Engineer: The target is a glycosyltransferase from Rhodospirillales, with this sequence: MQPGLHVFADEGQPDQRPFDVAVVMPSLLRPTLVRALRSVFAQTGDLRVQVMIGVDCLPSGDGAPEDVDALIVEACASRPPGWVVEVLWPGYSTSQRHGGFGRAMDGGVLRSVLSQLSNAPRVAYLDDDNWWSSDHLSSLLQAIDGEDWAWSGRWFIHPQTMKPICEDLWESVGIGGGVFRERFGGFVDPNCLMIDRVRIPEVLDLWNRPLPGDESQMSADRSVFNLLKGRPGRPTGQYSAWYVVRETDGMHPFRLRAMGEAWEKAGQGD

The starting minibinder is: MKKLDWEAVKEYIVYVVQKYNEAGEKLTLNAAFEIVKKHFGLTDDDPEWLLDKLFFTVVQLYFKYRKSPELDF

Predicted complex (target, then binder):
Amino acid sequence: MQPGLHVFADEGQPDQRPFDVAVVMPSLLRPTLVRALRSVFAQTGDLRVQVMIGVDCLPSGDGAPEDVDALIVEACASRPPGWVVEVLWPGYSTSQRHGGFGRAMDGGVLRSVLSQLSNAPRVAYLDDDNWWSSDHLSSLLQAIDGEDWAWSGRWFIHPQTMKPICEDLWESVGIGGGVFRERFGGFVDPNCLMIDRVRIPEVLDLWNRPLPGDESQMSADRSVFNLLKGRPGRPTGQYSAWYVVRETDGMHPFRLRAMGEAWEKAGQGD
Amino acid sequence: MKKLDWEAVKEYIVYVVQKYNEAGEKLTLNAAFEIVKKHFGLTDDDPEWLLDKLFFTVVQLYFKYRKSPELDF
């Protein structure tokens, strides 16, 4: 596979009806994409989904993906009938850090562009190193009915063992809770969101707008949350996203204290 | 516009947290933030991005160095 737009769909006449939901995935085409996509294709609820993958890396050189054709064949093997996978690969990084013009360093340019291109009224987001339980999209679609947005909880996953640690009860907990309650009114991780892009279309640009002064430029998710928290929204009540913890994350000291012994228990290997 | 020496800010956050550890006194995350904000002459009238950066810096160092942090959010 080379840079370009690639479409994986059923043979025959295209079904041009809108999808029930679009799933937007920024990706570096890492092997973890297979697990992420399998979880998307395993979603229940008689859905027709548009899966939109945005590739934010060079096709060659240091850090370039390997065996892309084999990766995509494996990742798309379980694509349900009527679902479409679209891979948008510009062939360069959109990030200012790597010579692009996008302000977001977290894949936010591609989240913004793909959200705008979606042929669905609702958009959900999944990073290529995380995944979902099978009821994730159906529970969000139920919760978002009559609302501008909906959110799930998440599980923390141990980065070495890939075992579940515990539910996130402290960080990505929605409006009015957690460690970010008093300063920011709460927080929701992008892997946990669904947005009605018809009711609140102005949110889509915010994926490329990290908070001013943020040296990391990784905070576009907070800009999105800052808009959403003032709009009608509903939790699913389910912890349906599986979030892999990164030990280099600035929140890691907090997470260790919150998880307690669950971290050590999950870190014990096979 | 106020310019902060972020290394001095980080050093002061650690100093405050360790001072309260040694004294065995209660220090919540928000109390630590307010102490540090006041020490560097900041108020709620300062730019939101600056106060947000300070808050994230306090969160990271408070939980790194605090012996008995409160987790009842």

Analyst: All structures and outcomes here are computed, not measured, with each effect coming from a comparison of predicted interfaces.

Engineer: What does p.Phe63Ile do in the binder's third helix?

Analyst: It underperforms the start in silico. Phe63 rests against target Pro253, Phe254 and Arg257, with a backbone hydrogen bond to that arginine. Isoleucine keeps Pro253 and Phe254 but loses Arg257, suggesting that a shorter, branched side chain cannot span this patch.

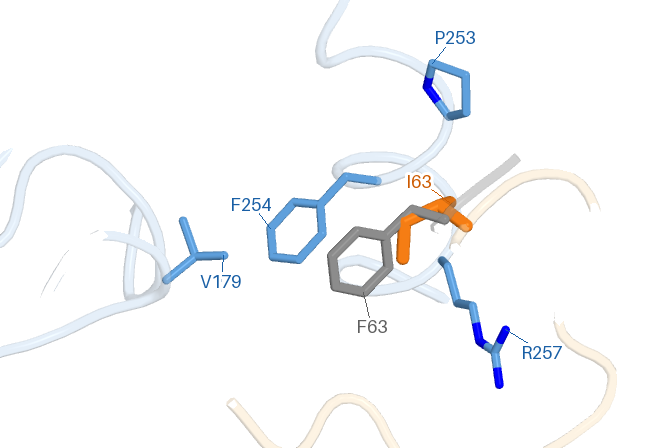
The p.Phe63Ile site, with the old side chain gray, the new one orange, and target Val179, Pro253, Phe254 and Arg257 blue. In every panel, a dashed line is a polar contact in that particular model; only those that persist from model to model count as bonds in the text.

Engineer: And p.Phe73Val, at the binder's C-terminus?

Analyst: Computed binding goes down. Phe73 lies against target Gly178, Val179 and Phe254, whereas valine cannot be placed reliably. It may be too small to anchor the tail.

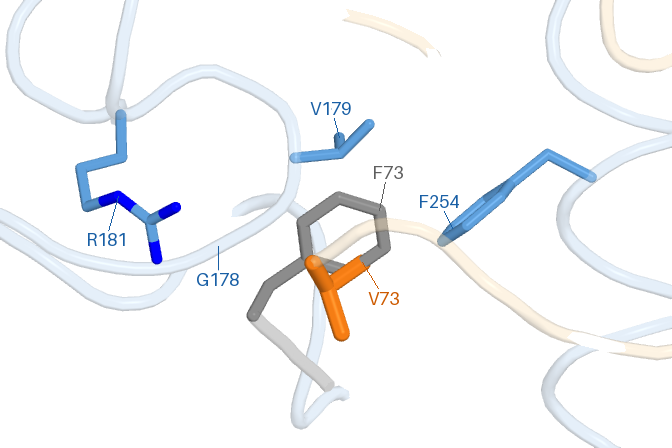
The p.Phe73Val site with target Gly178, Val179, Arg181 and Phe254.

Engineer: What about p.Asn30His, in the second helix, together with p.Phe73Leu?

Analyst: The pair underperforms in silico. His30 touches target Glu182 just as asparagine does. Leu73 retains target Gly178 and Val179 but misses Phe254, and binder Phe63 loses target Pro253. This mutant cannot separate the two edits.

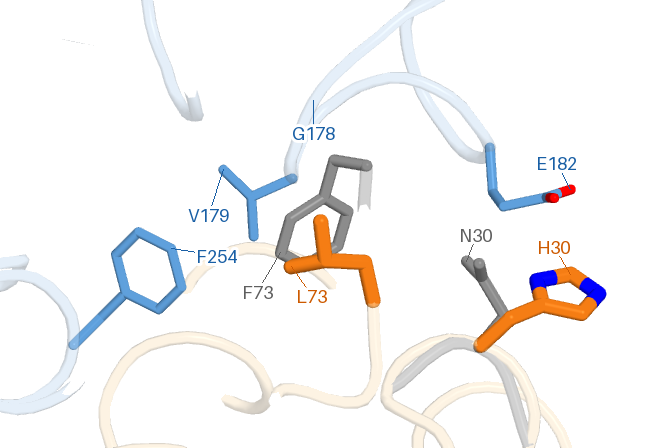
The p.Asn30His and p.Phe73Leu sites, old binder overlaid on the new pose, with target Gly178, Val179, Glu182 and Phe254.

Engineer: Then p.Phe73Leu alone?

Analyst: Computed binding falls here too, so the histidine is not needed to explain the previous loss. Leucine now reaches only target Val179. With both valine and leucine falling short, the tail seems to need an aromatic ring that reaches target Phe254. The start remains the best design so far.

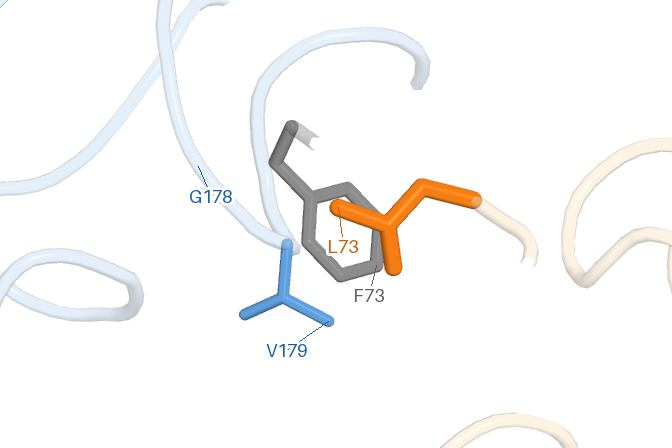
The p.Phe73Leu site, old binder overlaid on the new pose, with target Gly178 and Val179.

Engineer: How do p.Phe56Tyr and p.Arg66Ser fare together?

Analyst: This mutant outperforms the start in silico and becomes the best design so far. In the third helix, Tyr56 keeps the contacts with target Phe180 and Phe184 and trades Arg222 for Met251. In the following loop, Ser66 preserves a backbone hydrogen bond to target Arg257, and binder Lys64 gains one. Either edit, or both, could be responsible.

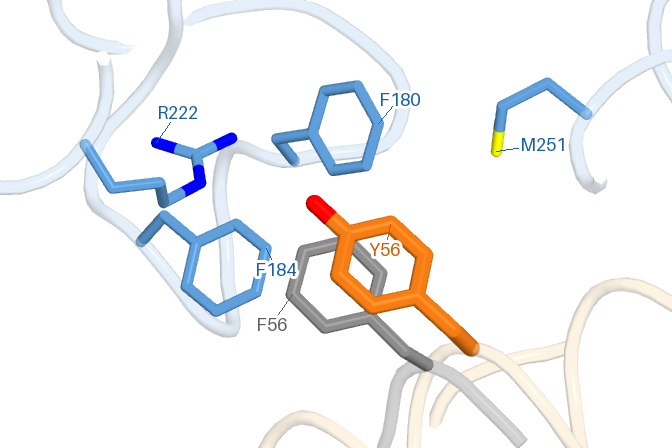
The p.Phe56Tyr site with target Phe180, Phe184, Arg222 and Met251.

Engineer: On that background, what does p.Trp49Tyr do?

Analyst: Computed binding is about unchanged, so tryptophan stays. Near the start of the third helix, Trp49 leans on target Pro212 and Gly213, while tyrosine shifts to Gly213 and Asp214. This target loop apparently accepts either ring.

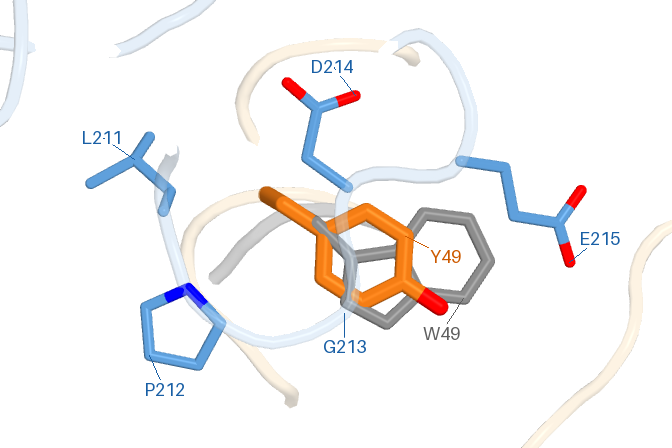
The p.Trp49Tyr site with target Leu211, Pro212, Gly213, Asp214 and Glu215.

Engineer: What happens with p.Ser66Pro?

Analyst: Computed binding drops sharply. Proline touches target Arg257, but the backbone hydrogen bonds from binder positions 63, 64 and 66 to that residue disappear, and a new one from binder Ser68 does not compensate. Proline's rigid ring probably distorts a turn that both arginine and serine allow.

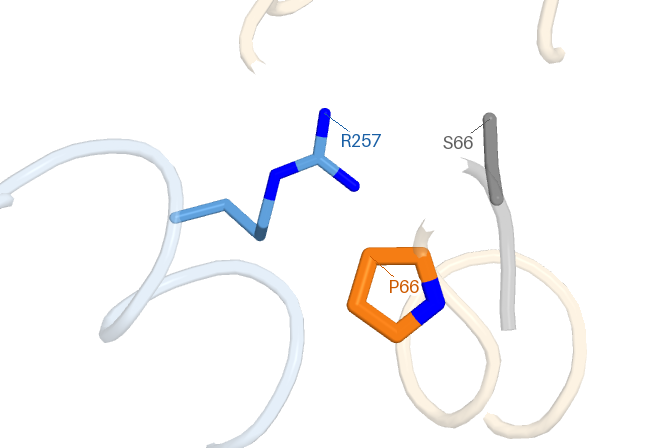
The p.Ser66Pro site with target Arg257.

Engineer: And p.Phe63Tyr?

Analyst: Computed binding goes up, and this edit joins Tyr56 and Ser66 in the best design so far. Tyrosine preserves the contacts with target Pro253, Phe254 and Arg257, including the backbone hydrogen bond, while binder Leu71 picks up target Ala258. No bond from the added hydroxyl appears, so the contacts do not fully explain the gain.

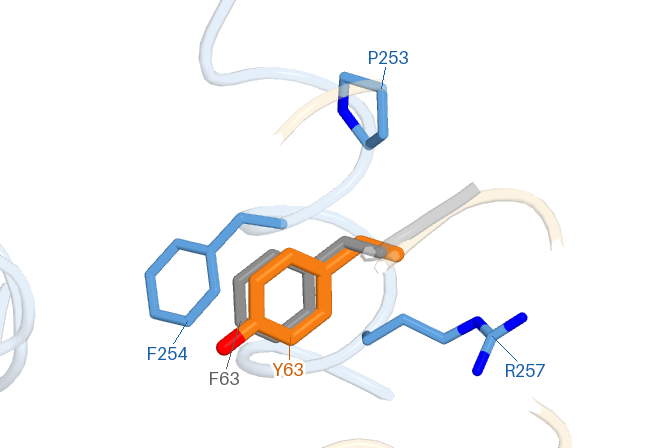
The p.Phe63Tyr site with target Pro253, Phe254 and Arg257.

Engineer: What about p.Tyr63Glu?

Analyst: It underperforms in silico by a wide margin. Tyrosine's seat on target Pro253, Phe254 and Arg257 gives way to an uncertain position for glutamate. An acid might seem suited to the arginine, but this patch probably needs a broad ring more than an opposite charge.

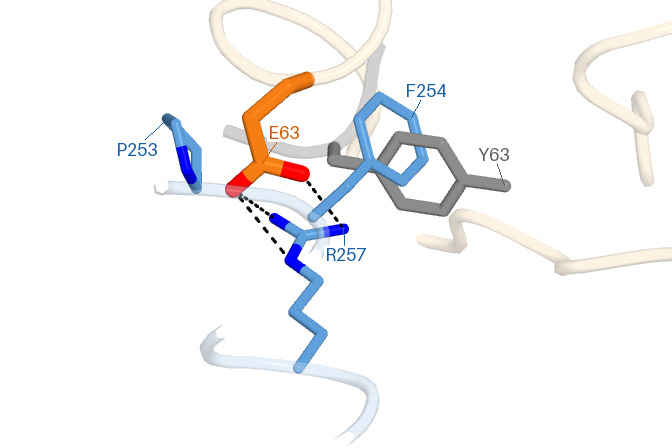
The p.Tyr63Glu site with target Pro253, Phe254 and Arg257.

Engineer: How does p.Trp49Tyr fare with Tyr63 present?

Analyst: It is again about level in silico and is not kept. Here Trp49 touches target Gly213, Asp214 and Glu215 and hydrogen bonds to the Gly213 backbone. Tyrosine gives up that bond and the Glu215 contact, so neither seems essential.

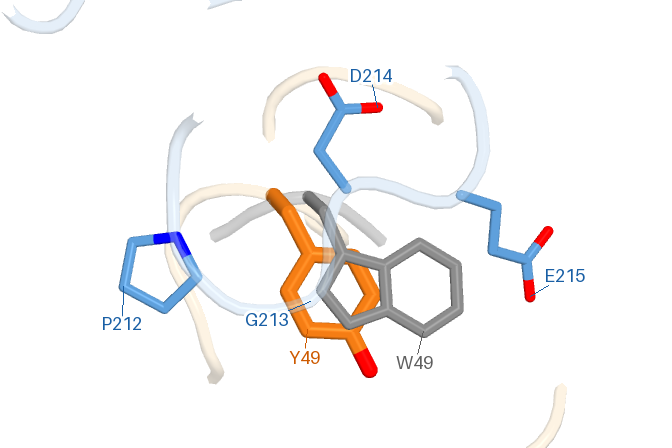
The p.Trp49Tyr site with target Pro212, Gly213, Asp214 and Glu215.

Engineer: What about combining p.Tyr56Asn and p.Tyr63Phe?

Analyst: Computed binding goes down steeply. Asn56 only grazes target Phe180 and Phe184 and loses Met251. Phe63 keeps its backbone hydrogen bond to target Arg257 but no longer rests against it. Phenylalanine at 63 already trails tyrosine, though by less, so the small, polar asparagine probably adds to the loss by leaving a hydrophobic patch uncovered.

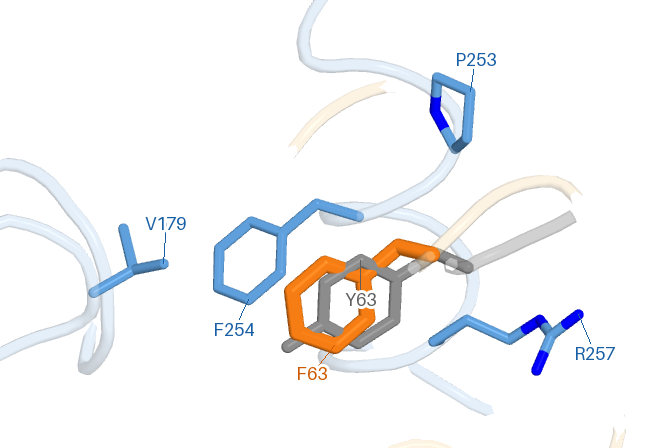
The p.Tyr63Phe site with target Val179, Pro253, Phe254 and Arg257.

Engineer: And p.Asp52Gly, in the third helix?

Analyst: Computed binding holds roughly steady, and aspartate stays. Asp52 forms salt bridges with target Arg183 and Arg222 and touches Phe184, while glycine merely brushes Phe184. Binder Asp44 now pairs with target Arg183, which may compensate, although binder Lys37 brings a like charge close to it.

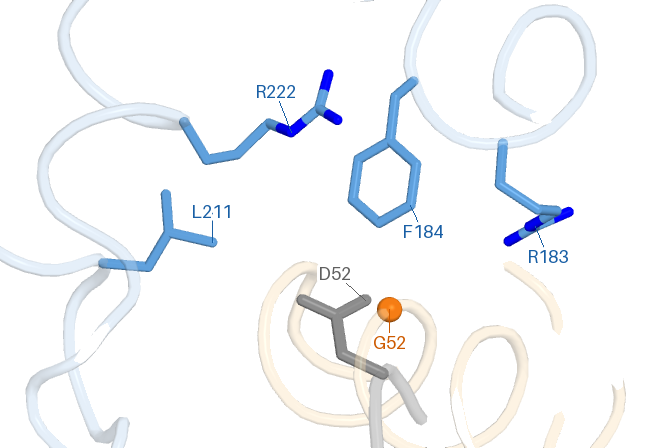
The p.Asp52Gly site with target Arg183, Phe184, Leu211 and Arg222.

Engineer: What does p.Trp49Lys do?

Analyst: That mutant underperforms in silico. Lysine still touches target Gly213, Asp214 and Glu215, and adds a salt bridge to Glu215. However, the hydrogen bond to Gly213 goes, and binder Glu48 loses target Leu211. Since tyrosine drops that bond without penalty, the missing ring is the likelier cause.

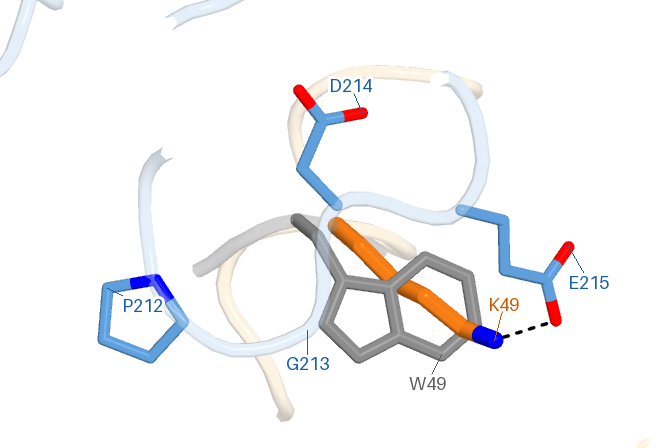
The p.Trp49Lys site with target Pro212, Gly213, Asp214 and Glu215.

Engineer: How about p.Tyr63His with p.Tyr65Phe?

Analyst: Computed binding is far lower. His63 keeps target Phe254 and the backbone hydrogen bond to Arg257, but stops nestling against Pro253 and Arg257. Binder position 65 only skims Arg257 with either ring. That points toward the smaller, more polar histidine, though neither edit is tested alone.

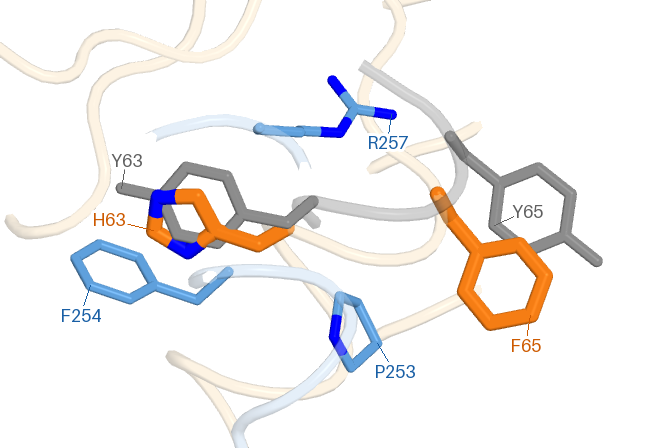
The p.Tyr63His and p.Tyr65Phe sites with target Pro253, Phe254 and Arg257.

Engineer: And p.Lys64Met, near the end of the third helix?

Analyst: It outperforms the best design so far in silico and is kept. Lysine's backbone hydrogen bond to target Arg257 gives way to methionine lying against Pro253, while binder Gln60 loses target Gly250. An uncharged, hydrophobic chain plausibly suits the proline ring and avoids positive charge near Arg257.

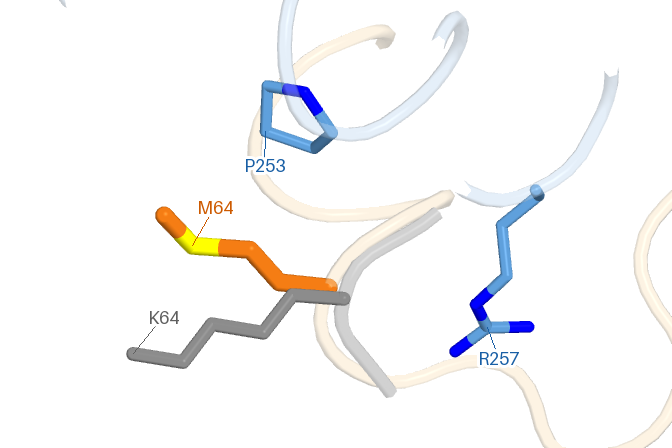
The p.Lys64Met site with target Pro253 and Arg257.

Engineer: Which design is best overall?

Analyst: The one carrying p.Phe56Tyr, p.Phe63Tyr, p.Lys64Met and p.Arg66Ser, which far outperforms the start in silico and has a confidently predicted interface. Its sequence is: MKKLDWEAVKEYIVYVVQKYNEAGEKLTLNAAFEIVKKHFGLTDDDPEWLLDKLFYTVVQLYYMYSKSPELDF

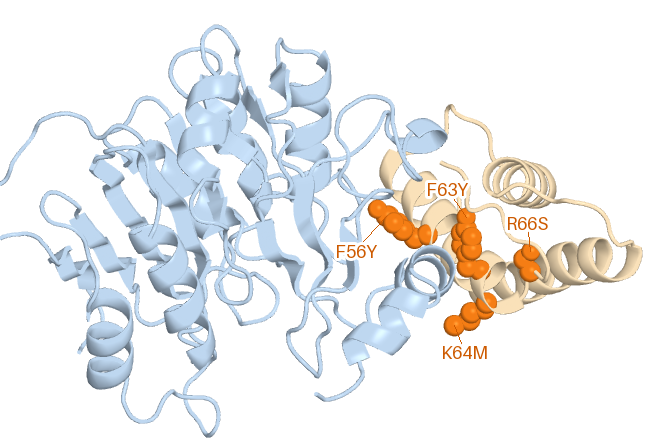
The final complex, with the target pale blue, the binder pale orange, and side chains that differ from the start as orange spheres.

Engineer: So what does this target want from a binder?

Analyst: The predictions favor large aromatic side chains at the main contact sites. Binder position 63 does best with tyrosine across target Pro253, Phe254 and Arg257, with methionine beside it at 64. Position 56 appears to need a ring over target Phe180 and Phe184. Position 73 favors phenylalanine reaching target Phe254, and position 49 takes tryptophan or tyrosine against the target loop around Gly213.

They also favor a binder loop whose backbone can hydrogen bond to target Arg257, as it does with serine at 66. Salt bridges seem less decisive, since binder Asp52 is replaceable and Lys49 fails to make up for a ring. The choices to avoid are proline at 66, isoleucine or glutamate at 63, valine or leucine at 73, lysine at 49 and, less certainly, histidine at 63 and asparagine at 56.